# Design review: an antibody Fv against a Lentilactobacillus CSD domain-containing protein

Target, the CSD domain-containing protein from Lentilactobacillus: MLYGTIKTYNAKNGFGFIDQDEGDTLFFFKNAFHEEDYRRIQPGAKVSFVVVEGQKGPQAAKGQIVDD

Starting Fv, numbered sequentially along each chain: VH: QVQLVQSGAEVKKPGSSVKVSCKASGYGFSRLRISWVRQAPGQGLEYLGYIIVIVSFANYNEKFKGRVTITADKSTSTAYMELSSLRSEDTAVYYCARSHIMLPKGKNSLVWGQGTMVTVSS VL: DVVMTQSPLSLPVTLGQPASISCRSSQSLQSSAGYISLNWFQQRPGQSPRRLIYKGSNRASGVPDRFSGSGSGTDFTLKISRVEAEDVGVYYCMQDAQDIATFGQGTKLEIK

A model of the two together, with the target as the first chain:
């Protein structure tokens, strides 16, 4: 399980970037998160996720908003 | 392995526009971030903006907002930078550079095009 | 905007001697988790820039180990342990902590 903070999020187009706690900035599509969490995806939100092999390379998946 | 080939040099008059192309070879164009950087003769590097190809999202340096447009054509694997209302101080070499939006920086070479000289003169 | 300030702007060096280039940012480039958004580029005469260092201290692929980066927060250094003739060119630091990157002014390295 990896952790990070939402750096940017474009809600209109459904993508953003995560600043990983121990890694590089990573692109994500909003569908890495469950639909219930879409409204909570915003800059500064703490998140957990995994990286899986997608059709065109690695992709963020199983995203969760981590409450303080 | 992935090369960027830019369009040829251009000479332009003040007040006109220029559109520089940047063709990417190899697979995965949609997963690229294409950045544009310029360098006036004898000067340093200046970042213009970028496009995230898969979502067609561009963002720009505020200094150039309103004059610069960055686009991409997935069918030809080509990115474009258009600069309008040209002035003599826009004379520079214009570079495109790409990175992969999903690879870690250690495996994600930043690849630069060969540069395109744009000369703005009366 | 994050302002990047390099020193020196001109650096004449004797072959085989060390060289050191300083870069200071107007804001911290270090995330709360310690990620450093600082890069070093080399531009040889007549060539496109190439990345030497990313994340403050990591060498990019194919970069000789005589190049090293260090620093944190707002103060960063590029070192060349023994300058070779092929190292002539202009060196730039660049921040990518912000959405729009900014470069230092450049340091021109020349052989005395």
């Amino acid at each position: 399980m990896l952790y990070g903070t939402i750096k940017t999020y474009n809600a209109k187009n459904g993508f953003g970037f995560i600043d990983q706690d121990e890694g590089d900035t990573l692109f994500f599509f909003k569908n890495a998160f469950h639909e219930e969490d879409y409204r909570r995806i915003q800059p500064g939100a703490k998140v957990s996720f995994v990286v899986v092999e997608g059709q065109k390379g690695p992709q963020a998946a199983k995203g969760q908003i981590v409450d303080d | 392995q992935v090369q960027l080939v830019q369009s040829g040099a251009e000479v332009k008059k003040p007040g006109s526009s220029v559109k520089v192309s940047c063709k990417a070879s190899g697979y995965g164009f949609s997963r690229l971030r294409i950045s544009w950087v310029r360098q006036a003769p004898g000067q340093g590097l200046e970042y213009l903006g970028y496009i995230i190809v898969i979502v067609s999202f561009a963002n720009y340096n505020e200094k150039f907002k309103g004059r610069v447009t960055i686009t991409a054509d997935k069918s030809t694997s080509t990115a474009y930078m258009e600069l309008s209302s040209l002035r003599s101080e826009d004379t520079a070499v214009y570079y495109c550079a790409r990175s992969h939006i999903m690879l870690p920086k250690g495996k994600n070479s930043l690849v630069w095009g060969q540069g395109t000289m744009v000369t703005v003169s009366s | 905007d994050v302002v990047m300030t390099q020193s020196p702007l001109s650096l004449p060096v004797t072959l085989g001697q060390p060289a050191s280039i300083s870069c200071r940012s107007s804001q911290s480039l270090q995330s709360s988790a310690g990620y450093i958004s600082l890069n070093w580029f080399q531009q040889r005469p007549g060539q496109s820039p190439r990345r030497l260092i990313y994340k403050g201290s990591n060498r990019a692929s194919g970069v000789p180990d005589r190049f090293s980066g260090s620093g944190s927060g707002t103060d960063f250094t590029l070192k060349i342990s023994r300058v070779e003739a092929e190292d002539v060119g202009v060196y730039y630091c660049m921040q990518d902590a912000q959405d729009i990157a900014t470069f230092g002014q450049g340091t021109k390295l020349e052989i005395k």

All structures and outcomes here were predicted computationally, and none was checked by experiment.

## 1. VH K105W/VL A33N

VH K105, in CDR-H3, lay against target D24 and shared a backbone hydrogen bond with it, while VL A33, in CDR-L1, grazed target D21. The two edits left the predicted hold on the target looser than that of the starting design, which remained the template. The mutant could not be placed reliably, so neither edit could be singled out.

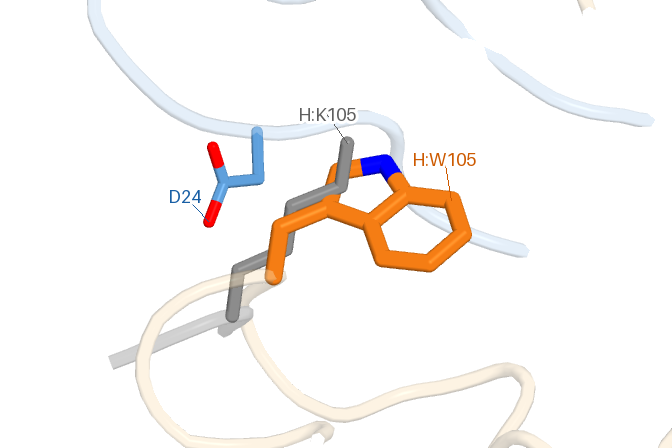
VH K105W beside target D24, with the old side chain gray, the new one orange and the target blue. Throughout, dashed lines are the polar contacts of just the one model drawn; a bond that most other predictions lack is treated as absent in the text.

## 2. VH I54V/F57P

In CDR-H2, VH I54 rested on target F27 and F29, and VH F57 on target F15. Once I54V/F57P was introduced, the Fv became a weaker predicted binder, and the template was kept. No dependable pose emerged. Both edits removed hydrophobic surface, and proline may also have distorted the loop.

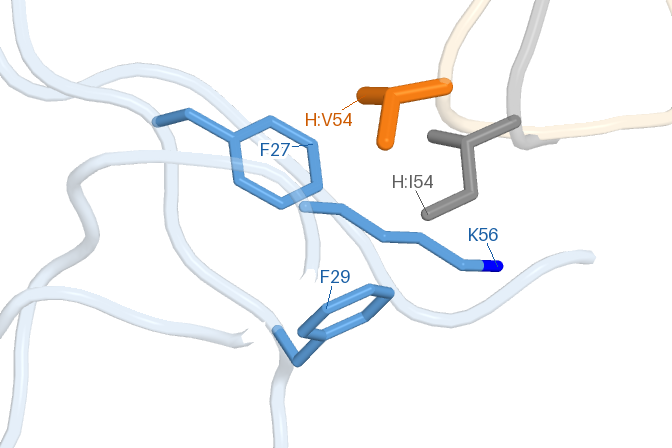
VH I54V with target F27, F29 and K56.

## 3. VH R33L

VH R33, in CDR-H1, had no consistent partner on the target. The leucine mutant was predicted to outperform the template by a wide margin and took its place.

VH L33 only brushed target F17, but the pose shifted. VH K105 moved from target D24 to L2, VH P104 reached target V51, VH N108 met target D24, and VH M102 left target P58. The gain probably owed more to removing a long, charged side chain near an aromatic surface than to the leucine's own contact.

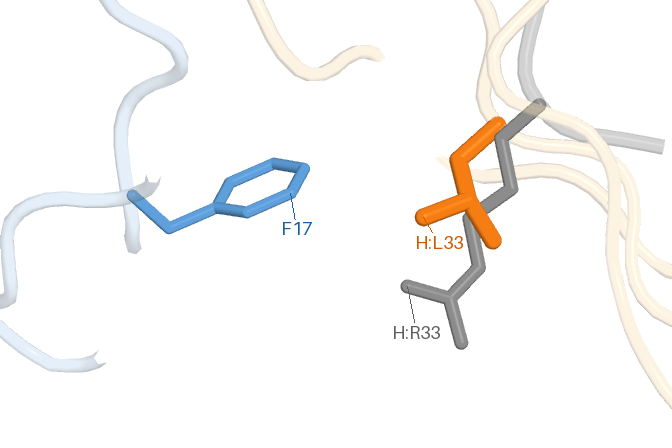
VH R33L beside target F17.

## 4. VH I54Q/I101V

VH I54 touched target F27, F29 and K56. VH I101, in CDR-H3, sat against target F17 and F27, with a main-chain hydrogen bond to the latter. Relative to the template, I54Q/I101V made the Fv a far poorer predicted binder and was dropped. The pose was too uncertain to read. Reduced hydrophobic cover of the phenylalanines was a plausible cause, though each edit's share was unknown.

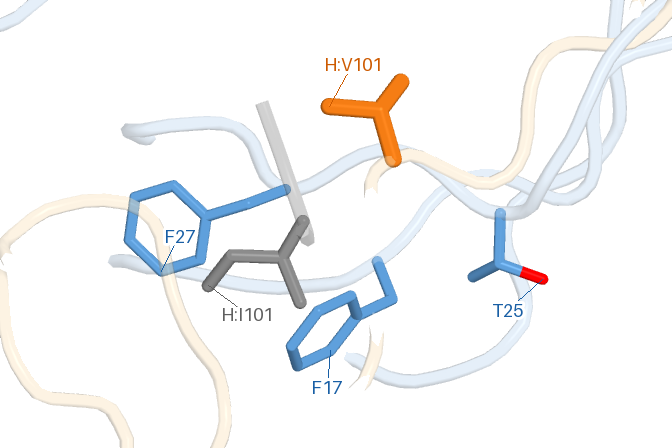
VH I101V, with the mutant laid onto the earlier pose, among target F17, T25 and F27.

## 5. VH K105R/VL Y35F

VH K105 leaned on target L2. VL Y35, in CDR-L1, contacted target T5, D19, Q20 and D21, hydrogen bonding to D21. The modelled interaction benefited from the pair, and both edits entered the template.

VH R105 just skimmed target E22, while VL F35 kept target D19 and Q20 but lost the hydrogen bond. These sparser contacts did not explain the gain, and neither edit could be credited alone.

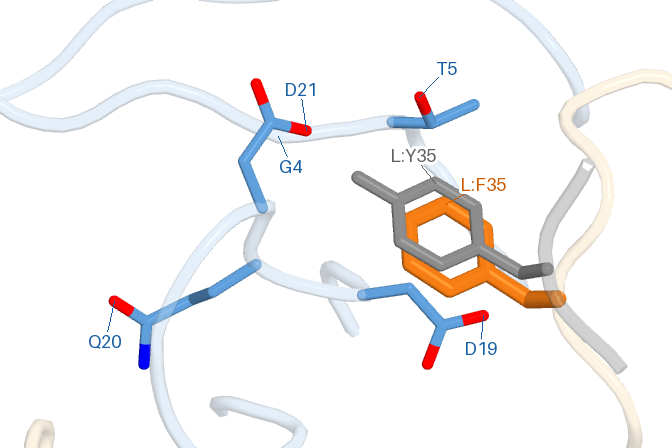
VL Y35F with target T5, D19, Q20 and D21.

## 6. VH I52Y

VH I52, in CDR-H2, nestled among target F15, F17 and F27. Computed binding of the tyrosine mutant was far weaker than that of the template, so isoleucine stayed. No reliable placement was found. A large, rigid ring probably did not fit the space between the phenylalanines.

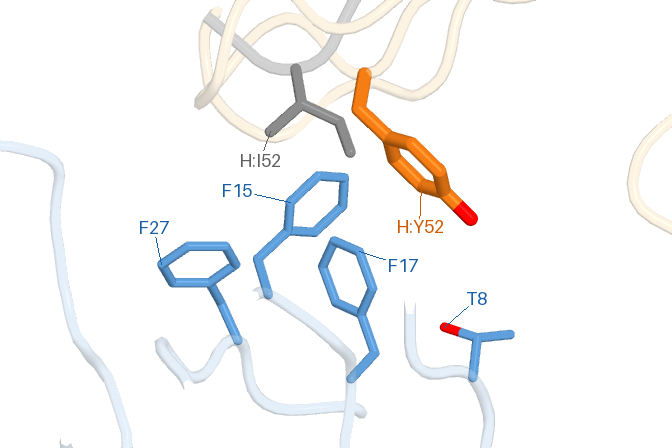
VH I52Y among target T8, F15, F17 and F27.

## 7. VH F57I

VH F57 lay against target N13 and F15. F57I left the predicted grip looser than the template's and was not kept. Isoleucine touched the same residues, and VL F35 picked up target D21. The flat ring may simply have matched target F15 better than a branched side chain did.

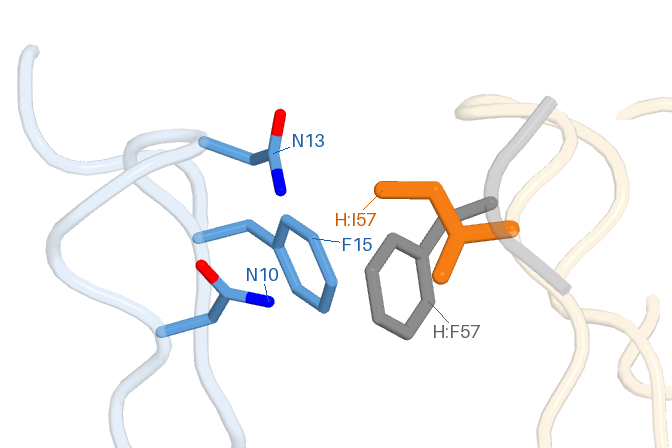
VH F57I with target N10, N13 and F15.

## 8. VH N108Q

VH N108, in CDR-H3, contacted target D24 and formed a backbone hydrogen bond with it. With N108Q introduced, the Fv was predicted to bind neither more tightly nor more weakly, and the template stood.

VH Q108 had no lasting contact, but VL R51 gained a salt bridge to target D24, VH M102 reached target P58, and VL F35 reached target T5. These may have offset the loss.

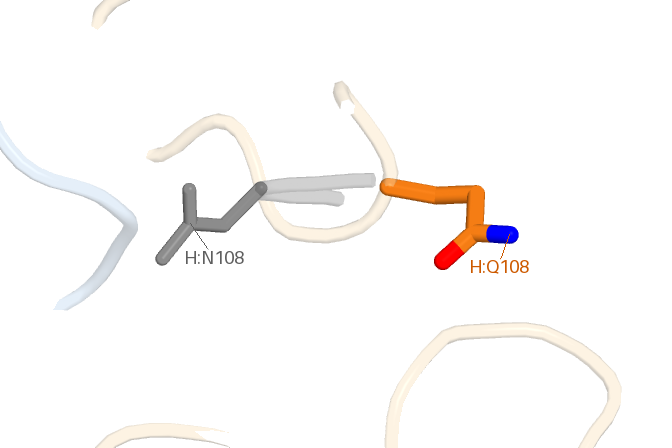
VH N108Q, with the old binder laid onto the new pose and no target residue near enough to draw.

## 9. VH I54D

In the template, VH I54 covered target F27 and F29. The aspartate mutant underperformed it in the prediction and was set aside.

VH D54 kept target F29 and formed a salt bridge with target K56, but lost target F27. VH R31 also gained target K56, and VH M102 gained target F29 and P58. Apparently these additions did not repay the cost of putting a charge against the aromatic patch.

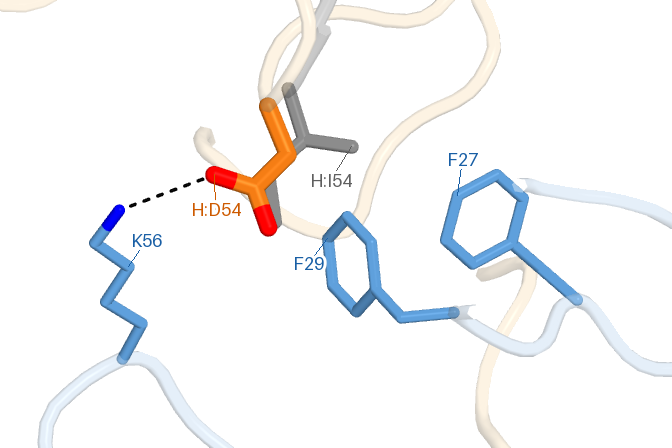
VH I54D with target F27, F29 and K56.

## 10. VH V55Y

VH V55, in CDR-H2, touched target F15 and F29. The predicted interaction suffered badly with tyrosine there, and valine was retained.

VH Y55 added target F27, while VH I54 lost it. The ring may have crowded out its neighbor, which new contacts from VH R31, L33 and M102 evidently did not make up for.

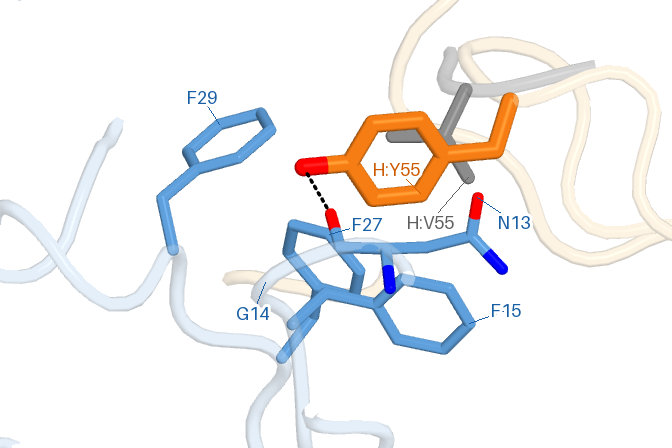
VH V55Y with target N13, F15, F27 and F29.

## 11. VH M102L/P104L

In CDR-H3, VH M102 rested on target F27 and VH P104 on target V51. Compared with the template, M102L/P104L made the Fv a much poorer modelled binder and was discarded.

The pose shifted: VH L102 met target P58, and VH L104 met target F17 and T25, with backbone hydrogen bonds to target D24 and T25. VH I101 lost target F17, and VH R105 approached the like-charged target K7. Losing the proline may have reshaped the loop, but the edits were not tested apart.

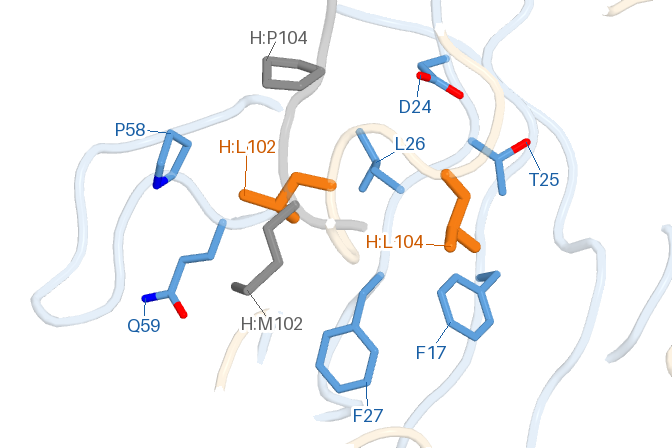
VH M102L/P104L with target F17, D24, T25, F27 and P58.

## 12. VH I52F

VH I52 still sat amid target F15, F17 and F27. The phenylalanine mutant's predicted binding was far weaker than the template's, and the edit was rejected. Its pose could not be settled. Since the ring fared poorly with or without a hydroxyl, size and shape were likelier causes than polarity.

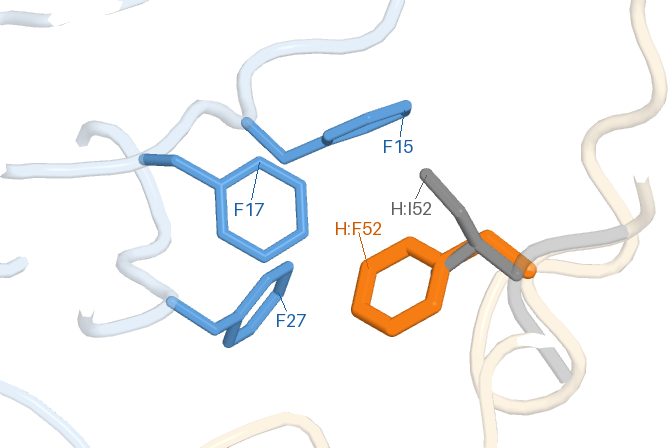
VH I52F among target F15, F17 and F27.

## 13. VH M102F/VL F35E

VH M102 contacted target F27, and VL F35 lay along target D19 and Q20. Together the edits left the computed hold much looser, and the template was unchanged.

VH F102 spread over target F27, P58 and Q59, while VL E35 set its negative charge beside target D19. Repulsion was a plausible cause, although the bulkier ring could also have contributed.

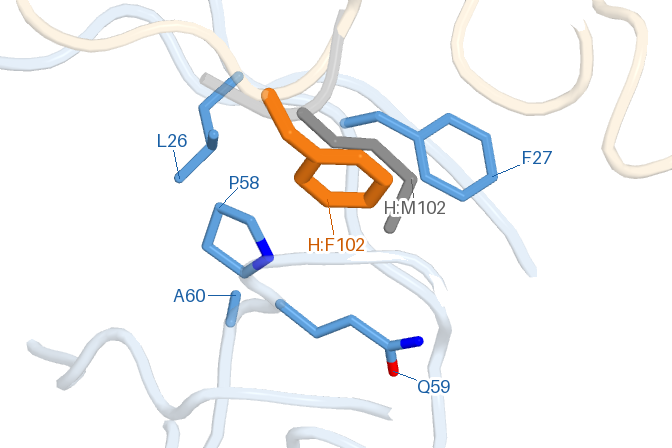
VH M102F with target L26, F27, P58, Q59 and A60.

## 14. VH S99R

VH S99, at the start of CDR-H3, made no regular contact with the target. Once S99R was introduced, the Fv became a tighter predicted binder and the new template.

VH R99 lay against target D24 and hydrogen bonded to both the backbone and side chain of target T25. VH N108 gave up its packing against target D24, while VH R31 gained target K56 and G57, and VH M102 gained target P58. Arginine likely bridged a gap that serine could not, bringing positive charge to an acidic loop.

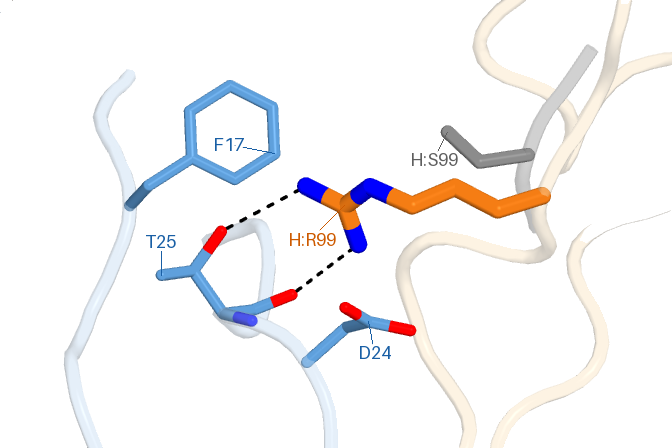
VH S99R with target F17, D24 and T25.

## 15. VH R31Q

VH R31, in CDR-H1, hydrogen bonded to the backbone of target K56 and P58 and touched target K56 and G57. The glutamine mutant outperformed the template in the prediction and replaced it.

VH Q31 kept those hydrogen bonds and settled on target G57 and P58. VH I54 gained target K56, and VH M102 traded target F27 for L26 and A60. VH V55 also left target F27, and VH P104 left target V51. Glutamine probably helped by preserving the bonds without a positive charge next to target K56.

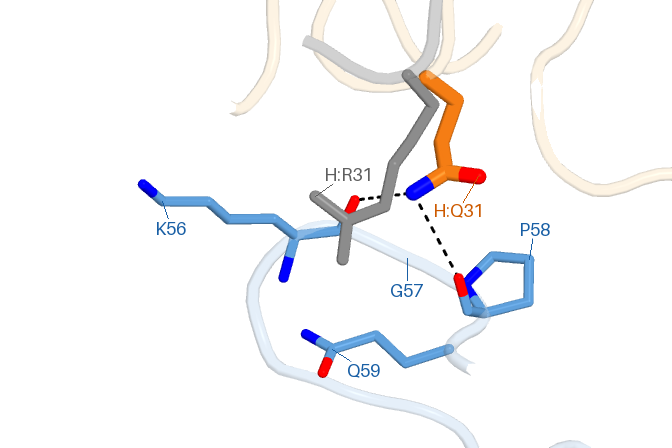
VH R31Q with target K56, G57, P58 and Q59.

## 16. VH R105V

VH R105 now rested on target L2 and made a backbone hydrogen bond with target Q20. The modelled interaction suffered with valine, so arginine stayed.

VH V105 found no stable partner, and VH L103 lost its backbone hydrogen bond to target Q20, although VH M102 regained target F27. A short, branched residue may have lacked the reach and altered the loop's course.

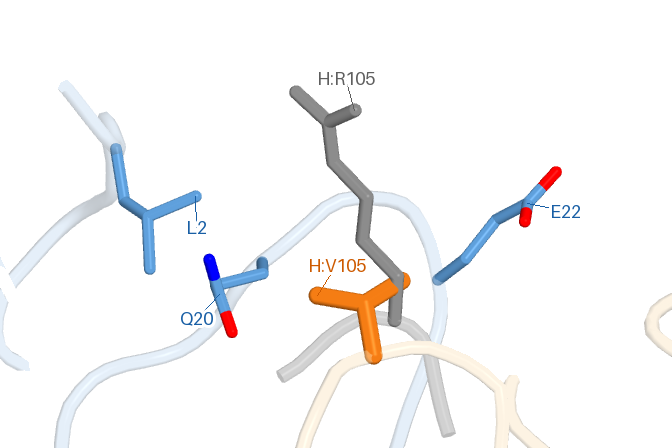
VH R105V with target L2, Q20 and E22.

## The best design and what the target favored

The best design came from mutant 15 and carried VH R31Q/R33L/S99R/K105R and VL Y35F. It was predicted to bind far better than the start, with a confidently modelled interface.

Final Fv: VH: QVQLVQSGAEVKKPGSSVKVSCKASGYGFSQLLISWVRQAPGQGLEYLGYIIVIVSFANYNEKFKGRVTITADKSTSTAYMELSSLRSEDTAVYYCARRHIMLPRGKNSLVWGQGTMVTVSS VL: DVVMTQSPLSLPVTLGQPASISCRSSQSLQSSAGFISLNWFQQRPGQSPRRLIYKGSNRASGVPDRFSGSGSGTDFTLKISRVEAEDVGVYYCMQDAQDIATFGQGTKLEIK

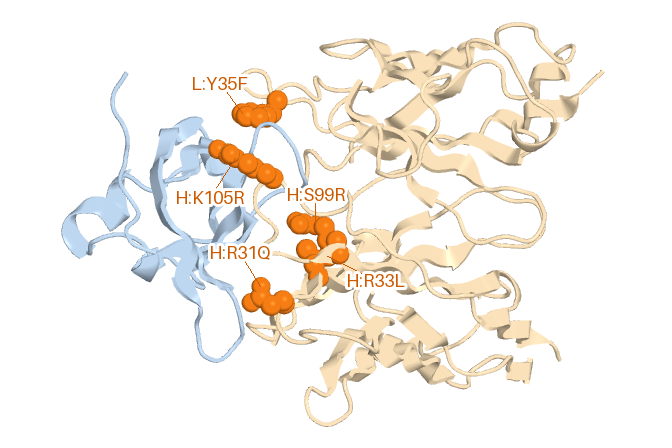
The whole final complex, with the target pale blue, the binder pale orange and side chains that differ from the start as orange spheres.

The predictions favored closely fitted hydrophobic cover of target F15, F17, F27 and F29: branched aliphatic residues at VH I52, I54, V55 and I101, a ring at VH F57, and leucine over arginine at VH 33.

Around that patch, they favored VH R99 at target D24 and T25, and a neutral hydrogen bond donor, VH Q31, near target K56. VL R51 and K55 supplied salt bridges to target D24 and D19, respectively. VH 105 did better as arginine than as valine, while support for VH M102, VH P104 and VL F35 came only from paired edits.

The predictions argued against aromatic rings at VH 52, tyrosine at VH 55, aspartate at VH 54 and, less certainly, an acid facing target D19. Added contacts did not reliably improve predicted binding, and fit and charge appeared to matter more.